A minibinder for a PABS domain-containing protein

The target is a PABS domain-containing protein from Gammaproteobacteria, possibly a single domain of it: MRLYGDGMVVHQSQTDEGVIEVVDTGDSRSMHFGTFPRQSSMRISMPHALELSYTQAMMGSLLLNPTPRRALVVGLGGGSVVKFLLHHFPDCQVDVIEYRQDVIDVAQSYFGVPTDNPNLNIQLGDGYLHVSRCFYDTDLSYDLLLVDAYDHNGMAASVGVQAFFDACAGIMTANGVLSINLWGSERANFNTTMQRINQSFDNRAMILPVENKGNVIALATNFDVSHAQLKQLRSKVDDWEMRYQVNLPKALQNLIRQNRNFISRLFA

The starting binder has 69 residues: YRMYSPAVQQIARKRRNKERLTERDLADFKADYEAGELTDRNLRVVKILLKSSPEDARLFDRIVGPGVL

In silico complex, binder last:
């Protein structure tokens, strides 16, 4: 059985953490953990472009903070959001925590993640332990936290616990945004995770569904977001769409539609 | 070169180790707060740490004052 159809497998490795395969199909390069679903995808002709719709939805965080200066990325994958940030925000410091060394190696060898950019720091480690250390032991603060700690079994258990989200809220700046990729189709787990996020962020979590996918992006902030503030962004998102090549007008529409009760409560 | 003020560091250490806060811990925090030496990050971290310890949160309100966090 040909798992990837007419795609060409250009890399295959196996470690104690599992299989990584890299598959080329035309101008598309994808990363797989031994299954058909893509863990990451890159346009070979434009490596910084966000090809998977959930990565575009995660960058809906730009609606809430359009000028990130320091980002923490938990989960590297093929480096899609990392490359996006380095390209469009070249003065932004990007810290990355990845649990698997083989993912780091493949991202650098096949997906164009730089090895010598002074604004990129990739560290092998556990995302929860890193965020916890930042919270208790350092003064590091981030204005963007991007959490994509996903495998074929779902989100890593350590980044779904209350203590993780508490630490996230503590290490974010006053203008900071958490953007986390969740499974919306596992309803009990999704609801529990959203309750934990809302507890840590004083009920300032919002959702951004990924069209025609089971993913839901949760966005959370340490600041209040009003319905009027979101509506004012309508005058800006067309320019941002052209600049970033991300459908931010659609993301804004979805954010407003899906979070009406939260926004209305802030004005009540 | 410090992550937090000494008062905040002590609160963080005790909460990490699940130790109860004392009146002295909070008096030291109050002094730094009144001197204008605490950052927004310091206040946010203490607020989060107290969420899981209602007894310490009540002591905080008594010694430092309600509405500070």
């Amino acid at each position: 059985m040909r798992l990837y159809g007419d795609g060409m497998v250009v890399h295959q490795s196996q470690t104690d953490e599992g299989v990584i395969e890299v598959v080329d199909t035309g101008d598309s390069r994808s990363m797989h953990f031994g299954t058909f679903p893509r863990q990451s995808s890159m346009r070979i002709s434009m490596p910084h472009a966000l090809e998977l719709s959930y990565t575009q939805a995660m960058m809906g965080s730009l609606l809430l903070n359009p000028t990130p200066r320091r980002a923490l990325v938990v989960g590297l994958g093929g480096g899609s959001v990392v490359k996006f940030l380095l390209h469009h925000f070249p003065d932004c410091q990007v810290d990355v925590i990845e649990y698997r060394q083989d993912v780091i190696d493949v991202a650098q060898s096949y997906f164009g993640v730089p090895t010598d950019n002074p604004n990129l720091n990739i560290q092998l480690g556990d995302g929860y332990l890193h965020v916890s250390r930042c919270f208790y032991d350092t003064d590091l603060s981030y204005d963007l936290l991007l959490v994509d700690a996903y495998d074929h079994n779902g989100m890593a258990a350590s980044v779904g616990v209350q203590a993780f989200f508490d630490a996230c809220a503590g290490i974010m700046t006053a203008n900071g945004v958490l953007s986390i990729n969740l499974w919306g189709s596992e309803r009990a787990n999704f609801n529990t995770t959203m309750q934990r996020i809302n507890q840590s962020f004083d009920n300032r979590a919002m959702i951004l569904p990924v069209e025609n996918k089971g993913n839901v992006i949760a966005l959370a902030t340490n600041f209040d977001v009003s319905h009027a503030q979101l509506k004012q962004l309508r005058s800006k998102v067309d320019d941002w769409e052209m600049r970033y090549q991300v459908n931010l007008p659609k993301a804004l529409q979805n954010l407003i539609r899906q979070n009406r009760n939260f926004i209305s409560r802030l004005f009540a | 070169y410090r992550m937090y003020s000494p008062a905040v560091q002590q609160i963080a250490r005790k909460r990490r180790n699940k130790e109860r806060l004392t009146e002295r811990d909070l008096a030291d925090f109050k002094a730094d707060y009144e001197a204008g030496e605490l950052t927004d990050r310091n206040l946010r971290v203490v607020k989060i740490l107290l969420k899981s310890s209602p007894e310490d949160a009540r002591l905080f309100d008594r010694i430092v004052g309600p509405g500070v966090l």

The site combines helical target residues, including the aromatic pair Phe135 and Tyr136, with loops around Thr138 to Ser141, Met172 and Asp202. The binder meets it mainly through helix 3, with help from helix 1 and the N-terminal loop. Every structure and binding effect described here is a computational prediction, not a measurement. Each candidate is made from and compared with the working design, the best so far, which at first is the starting binder.

Candidate 1. R16W+R44H is strongly disfavored by the calculation. In the working design, Arg16 on helix 1 lies against target Tyr136 and forms a salt bridge with Asp137, while Arg44 on helix 3 rests on target Gly170 and hydrogen-bonds to the Met172 backbone. Neither replacement offers arginine's flexible reach or dependable charge, a possible reason why the candidate cannot be placed reliably.

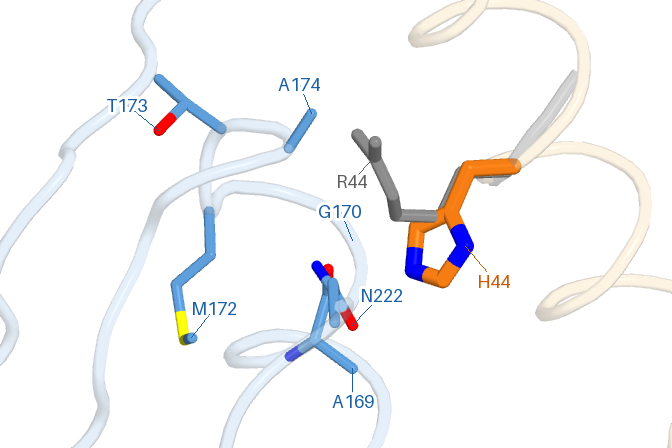
R44H laid onto the earlier pose near target Gly170 and Met172, with the old side chain gray, the new one orange and target residues blue. In every panel, a dashed line is a polar contact in that particular model; the text goes by what most predictions agree on, which may be fewer bonds.

Candidate 2. R16Y+I48H comes out far behind in the prediction. Binder Ile48, on helix 3, normally sits against target Phe135, Asp166 and Ala169. Histidine brings a polar ring to this largely nonpolar contact, and tyrosine removes the charge at binder position 16. Either could hurt, but the new binding geometry is too uncertain to say.

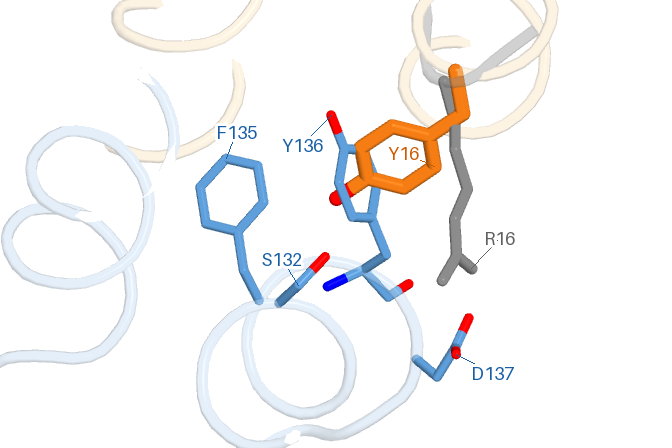
R16Y laid onto the earlier pose, beside target Tyr136 and Asp137.

Candidate 3. R16S+R41Q scores far below the working design. Binder Arg41, on helix 3, hydrogen-bonds to the target backbone at Cys134, Thr138, Asp139, Leu140 and Gly170, and also to Ser141. Backbone carbonyls suit a positively charged donor, so the shorter, neutral glutamine may serve poorly. No dependable pose emerges, and losing binder Arg16 could also contribute.

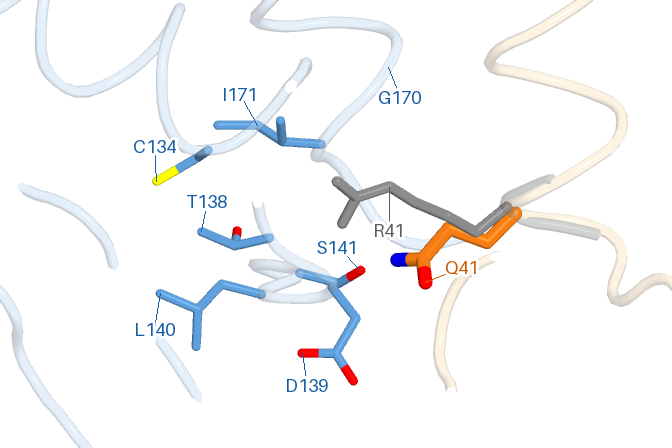
R41Q superimposed on the earlier pose, among target Cys134, Thr138 to Ser141 and Gly170.

Candidate 4. With A12Y+K51T, the prediction falls far behind. Binder Ala12, on helix 1, only grazes target Tyr136, while Lys51, on helix 3, bonds to the target's Gln199 backbone and pairs with Asp202. Threonine cannot supply that salt bridge, and tyrosine may crowd helix 1, though there is no trustworthy pose in which to check.

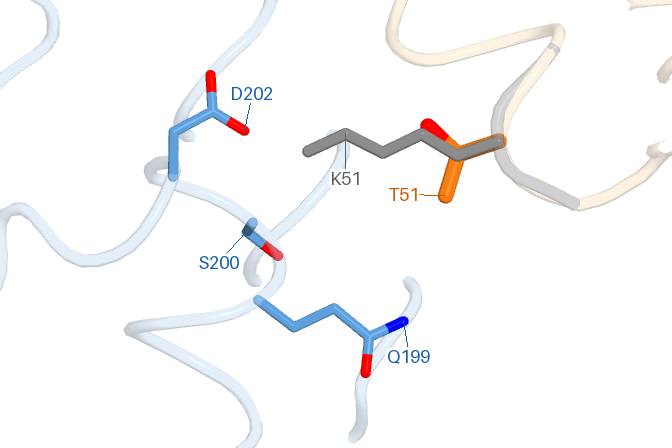
K51T laid onto the earlier pose, near target Gln199, Ser200 and Asp202.

Candidate 5. M3R+L49A is disfavored by the calculation. Met3, in the binder's N-terminal loop, touches target Tyr136, and binder Leu49, on helix 3, covers both that ring and target Phe135. The candidate's placement is uncertain, but a charged residue and a much smaller one plausibly give these rings poorer nonpolar cover. The starting binder remains the working design.

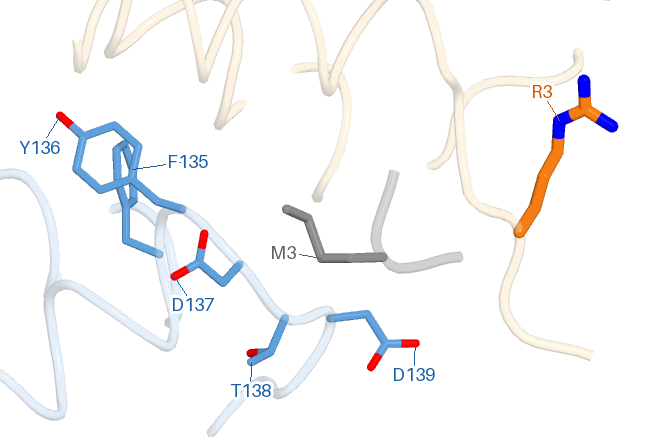
M3R superimposed on the earlier pose, beside target Phe135 to Asp139.

Candidate 6. Y4W+R58A comes out ahead in the prediction. Binder Tyr4 has no lasting target contact here, whereas tryptophan at this loop position lies across target Phe135, Tyr136, Thr138 and Asp139 and hydrogen-bonds to the Thr138 backbone. Position 58, on binder helix 4, makes no steady contact before or after. The added packing is a plausible cause, although the changes are not separated. Both carry forward.

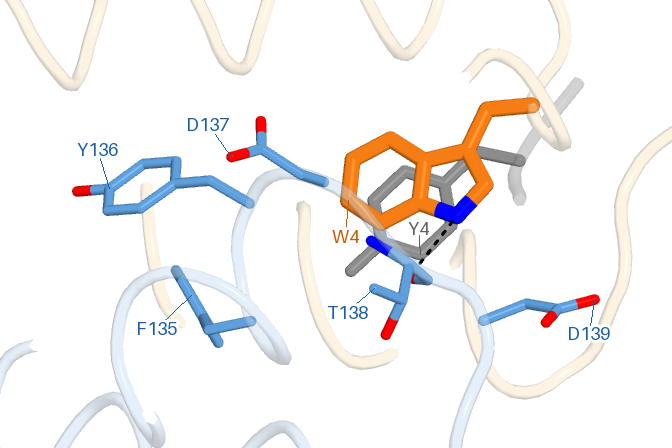
Y4W with target residues Phe135 to Asp139.

Candidate 7. M3Y scores about level with the working design. Binder Met3 now only brushes target Asp139, and tyrosine settles against that residue more fully. The extra contact brings no clear predicted benefit, so methionine stays.

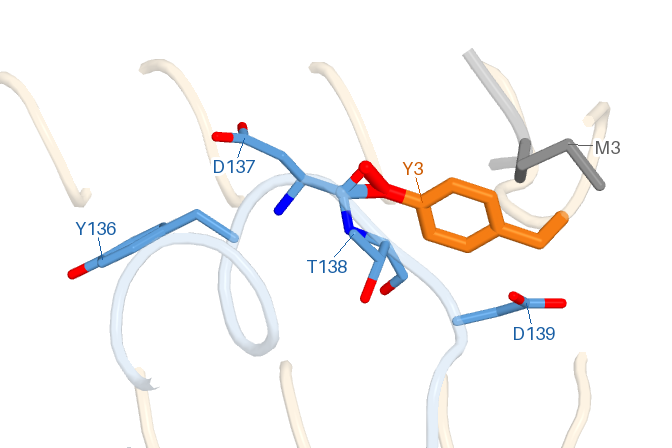
M3Y beside target Tyr136 to Asp139.

Candidate 8. D32A leaves the prediction essentially unchanged. Neither aspartate nor alanine at this position on binder helix 2 holds a contact with the target. Elsewhere, binder Arg41 loses its bond to the target's Asp139 backbone at no evident cost. The change is not kept.

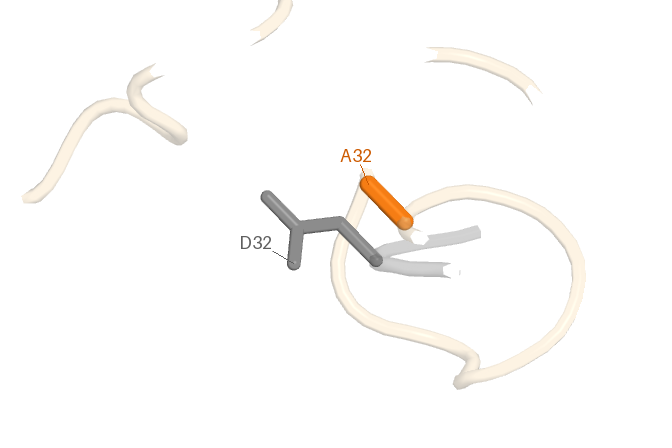
D32A, with no target residue close enough to draw.

Candidate 9. A12L+V45L is heavily disfavored by the calculation. Binder Ala12 lies at the edge of target Tyr136, and Val45, on helix 3, rests against target Phe135. Both replacements stay nonpolar but add bulk, and the complex is no longer modelled with confidence. A poor fit of leucine's shape at either position is one possible reading.

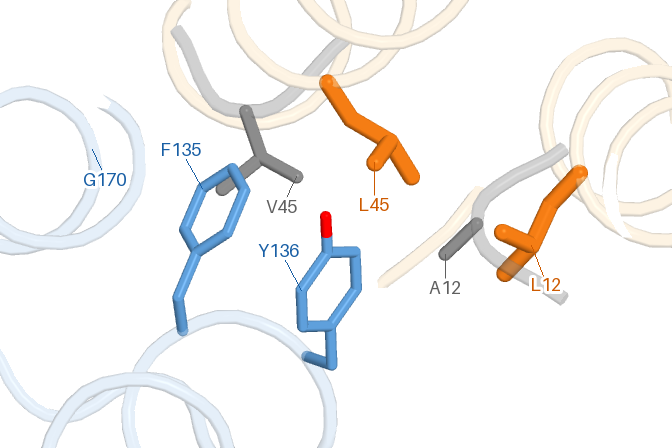
V45L and A12L with target Phe135, Tyr136 and Gly170.

Candidate 10. W4N+V45M comes out roughly even with the working design. Binder Asn4 gives up tryptophan's broad packing and only skims target Tyr136 and Thr138, while binder Met45 reaches Tyr136 as well as Phe135. Binder Arg41 again loses its bond to the target's Asp139 backbone. Gains may offset losses, and position 45 appears to have room for a longer, flexible chain. Neither change is retained.

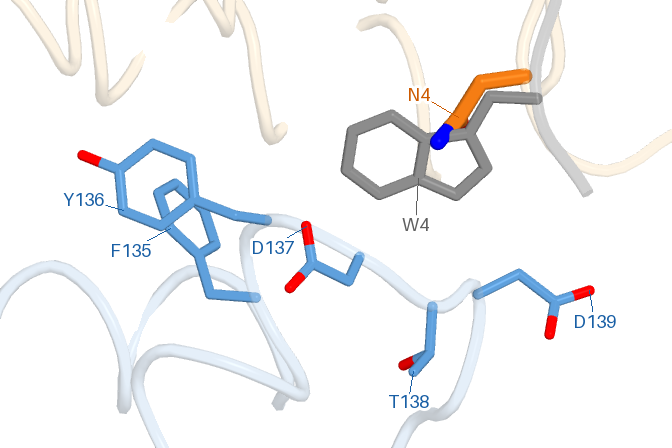
W4N alongside target Phe135 to Asp139.

Candidate 11. R16E+R41Y lands far behind in the prediction. Glutamate puts a negative charge where binder Arg16 pairs with target Asp137, and tyrosine puts a rigid, neutral ring where binder Arg41 bonds to the target backbone. Repulsion and lost hydrogen bonds are reasonable suspects, but no reliable pose is available to confirm them.

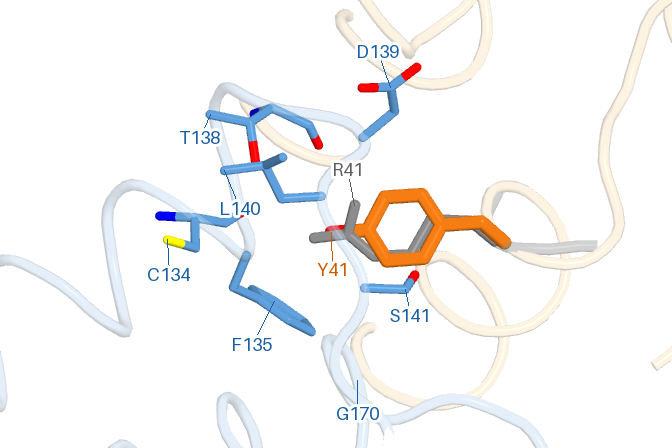
R41Y laid onto the earlier pose, among target Cys134, Thr138 to Ser141 and Gly170.

Candidate 12. Y1E+R41K is favored by the calculation. Binder Lys41 keeps the bonds to the target backbone at Cys134, Thr138 and Leu140 but drops those at Asp139 and Gly170. Binder Arg44 picks up bonds to target Ser141 and the Gly170 backbone, while binder Trp4 loses its Phe135 contact and Thr138 bond. The binder's first residue has no steady contact in either form. Lysine may preserve the useful charge while leaving room for Arg44, but its effect is not isolated. Both changes join the working design.

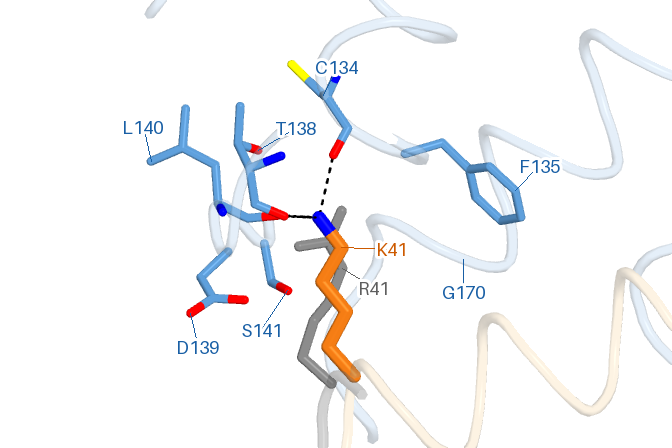
R41K among target Cys134, Thr138, Leu140 and Gly170.

Candidate 13. W4Y scores above the working design. Binder Trp4 lies against target Tyr136 and Thr138 and bonds to Asp139, whereas the restored tyrosine bonds to Asp139 through its own backbone. Binder Asn42 also gains a bond to Asp139, and binder Lys41 meets target Leu140. Meanwhile binder Arg44 loses its recent bonds, and binder Lys51 loses a bond to the target's Ser200 backbone. This mixed exchange does not clearly explain the gain, and the preferred ring may depend on its surroundings. Tyr4 is kept.

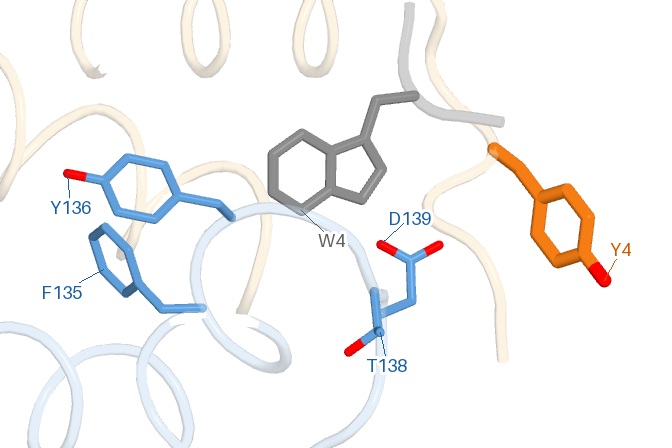
W4Y with target Phe135, Tyr136, Thr138 and Asp139.

Candidate 14. S5P+D32L moves ahead in the prediction. Neither binder position, in the loop or on helix 2, contacts the target steadily before or after. Yet binder Arg2 and Tyr4 gain backbone-to-backbone bonds with target Asp139 and Asp137 respectively, and Tyr4 reaches target Phe135. Bonds from binder Tyr4 to Asp139, Lys41 to the Thr138 side chain and Lys51 to Gln199 disappear. Proline restricts backbone motion and may set the loop's shape, though leucine could contribute too. Both carry forward.

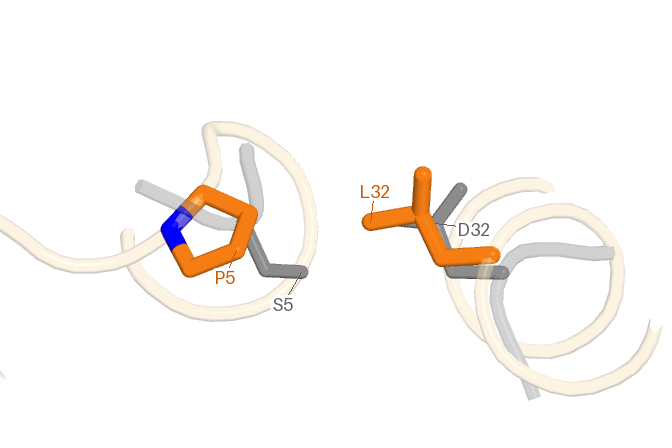
S5P and D32L, with no target residue near enough to show.

Candidate 15. E1I+R44F scores far below the working design. Binder Glu1 by now forms a salt bridge with target Arg133, which isoleucine trades for contact with Thr138. Binder Phe44 touches target Asn222 but cannot make arginine's bonds to the Gly170 and Met172 backbone. Binder Tyr4 and Lys41 also lose bonds to the target backbone, and new bonds from Lys41 and Lys51 apparently fail to compensate.

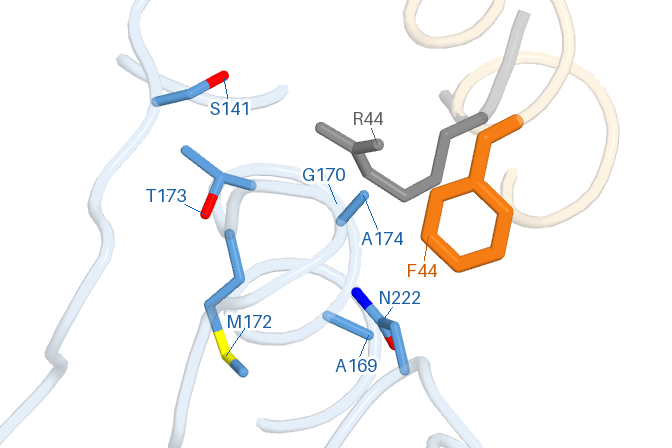
R44F near target Gly170, Met172 and Asn222.

Candidate 16. R2A+I48M is sharply disfavored by the calculation. Binder Ala2 keeps the backbone bond with target Asp139 but loses the salt bridge. Binder Met48 retains isoleucine's partners and adds target Ser200. Elsewhere, binder Tyr4 and Arg44 lose bonds to target Asp137 and Gly170 while making other contacts, and binder Lys47 pairs with target Asp202. The lost charge or methionine's flexibility may matter, but the contacts do not readily explain so large a drop.

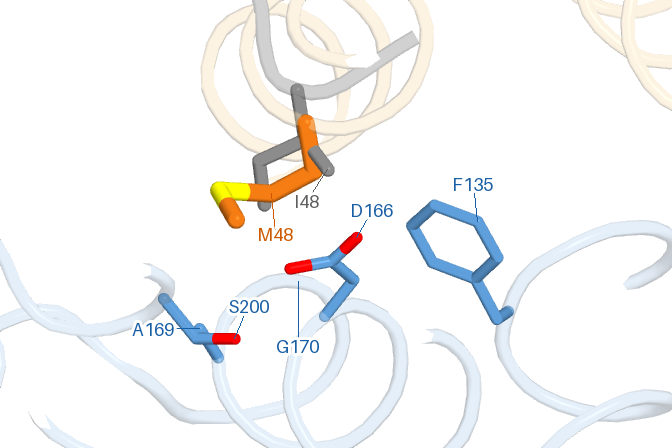
I48M with target Phe135, Asp166, Ala169 and Ser200.

Candidate 17. Y4F+Q10E is neither favored nor disfavored to any clear degree. Binder Phe4 loses tyrosine's hydrogen bonds to the target backbone at Phe135 and Thr138, yet preserves the packing and the backbone bond with Asp137. Position 10, on binder helix 1, has no steady contact either way. The ring seems to matter more than its hydroxyl here. Neither change is adopted.

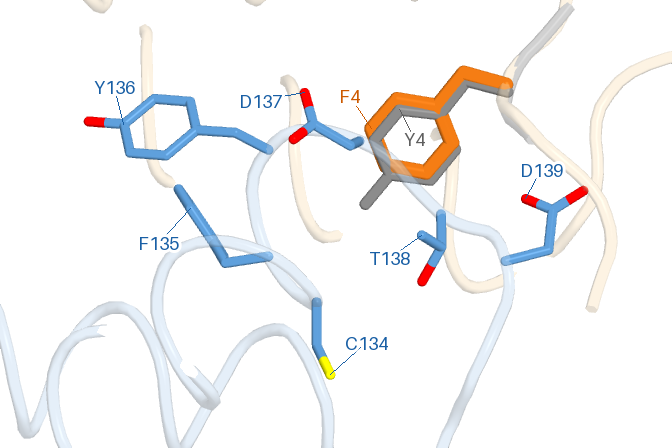
Y4F beside target Cys134 to Asp139.

Candidate 18. R16M+R44A comes out far behind in the prediction. Binder Met16 lies against target Tyr136, as arginine does in the working design, but binder Ala44 loses the hold on target Gly170 and Met172. This points to position 44 as the likelier cause, without excluding position 16. The working design stands.

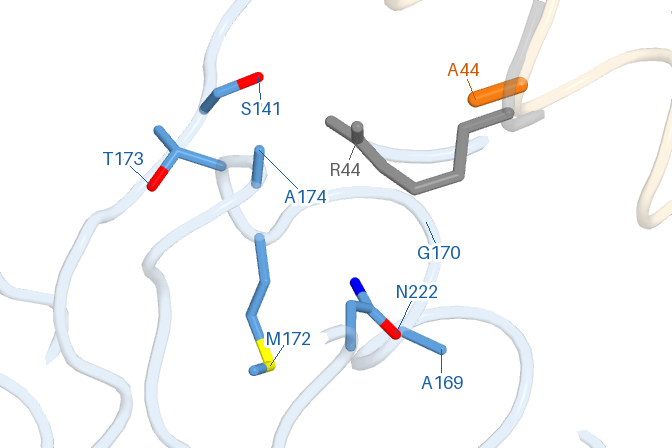
R44A near target Ala169, Gly170 and Met172.

The best design overall is candidate 14, which carries Y1E+S5P+D32L+R41K+R58A and scores far above the start, with a confidently predicted interface: ERMYPPAVQQIARKRRNKERLTERDLADFKALYEAGELTDKNLRVVKILLKSSPEDAALFDRIVGPGVL

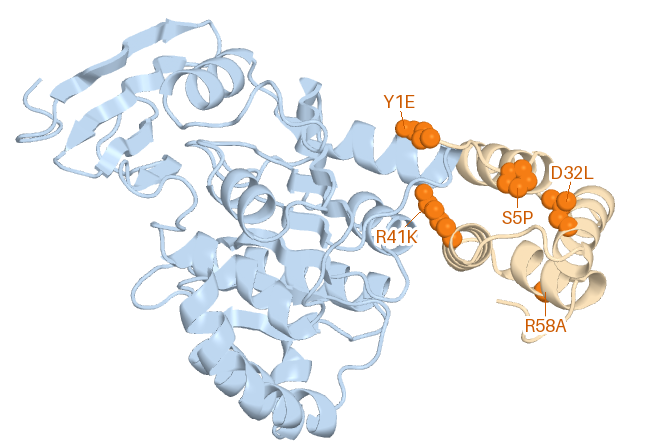
The whole final complex, with the target pale blue, the binder pale orange and side chains that differ from the start as orange spheres.

The predictions favor a binder whose helix 3 offers long, positive hydrogen-bond donors to the target backbone: Lys41 toward target Cys134, Thr138 and Leu140, and Arg44 toward target Gly170 and Met172. Beside them, the binder's nonpolar Val45, Ile48 and Leu49 cover target Phe135, and its Lys51 pairs with target Asp202. On helix 1, a small Ala12 and a long Arg16 meet target Tyr136.

In the binder's N-terminal loop, the favored arrangement has an aromatic ring at position 4, backbone pairing with target Asp137 and Asp139, and perhaps support from Pro5. Binder Glu1 and Arg2 complement the charges of target Arg133 and Asp139.

The calculations argue against removing the positive charge at binder positions 2, 16, 41, 44 or 51, enlarging Ala12, replacing Ile48 or trimming Leu49. Each of these warnings comes from paired changes, so the share owed to any single position remains an inference.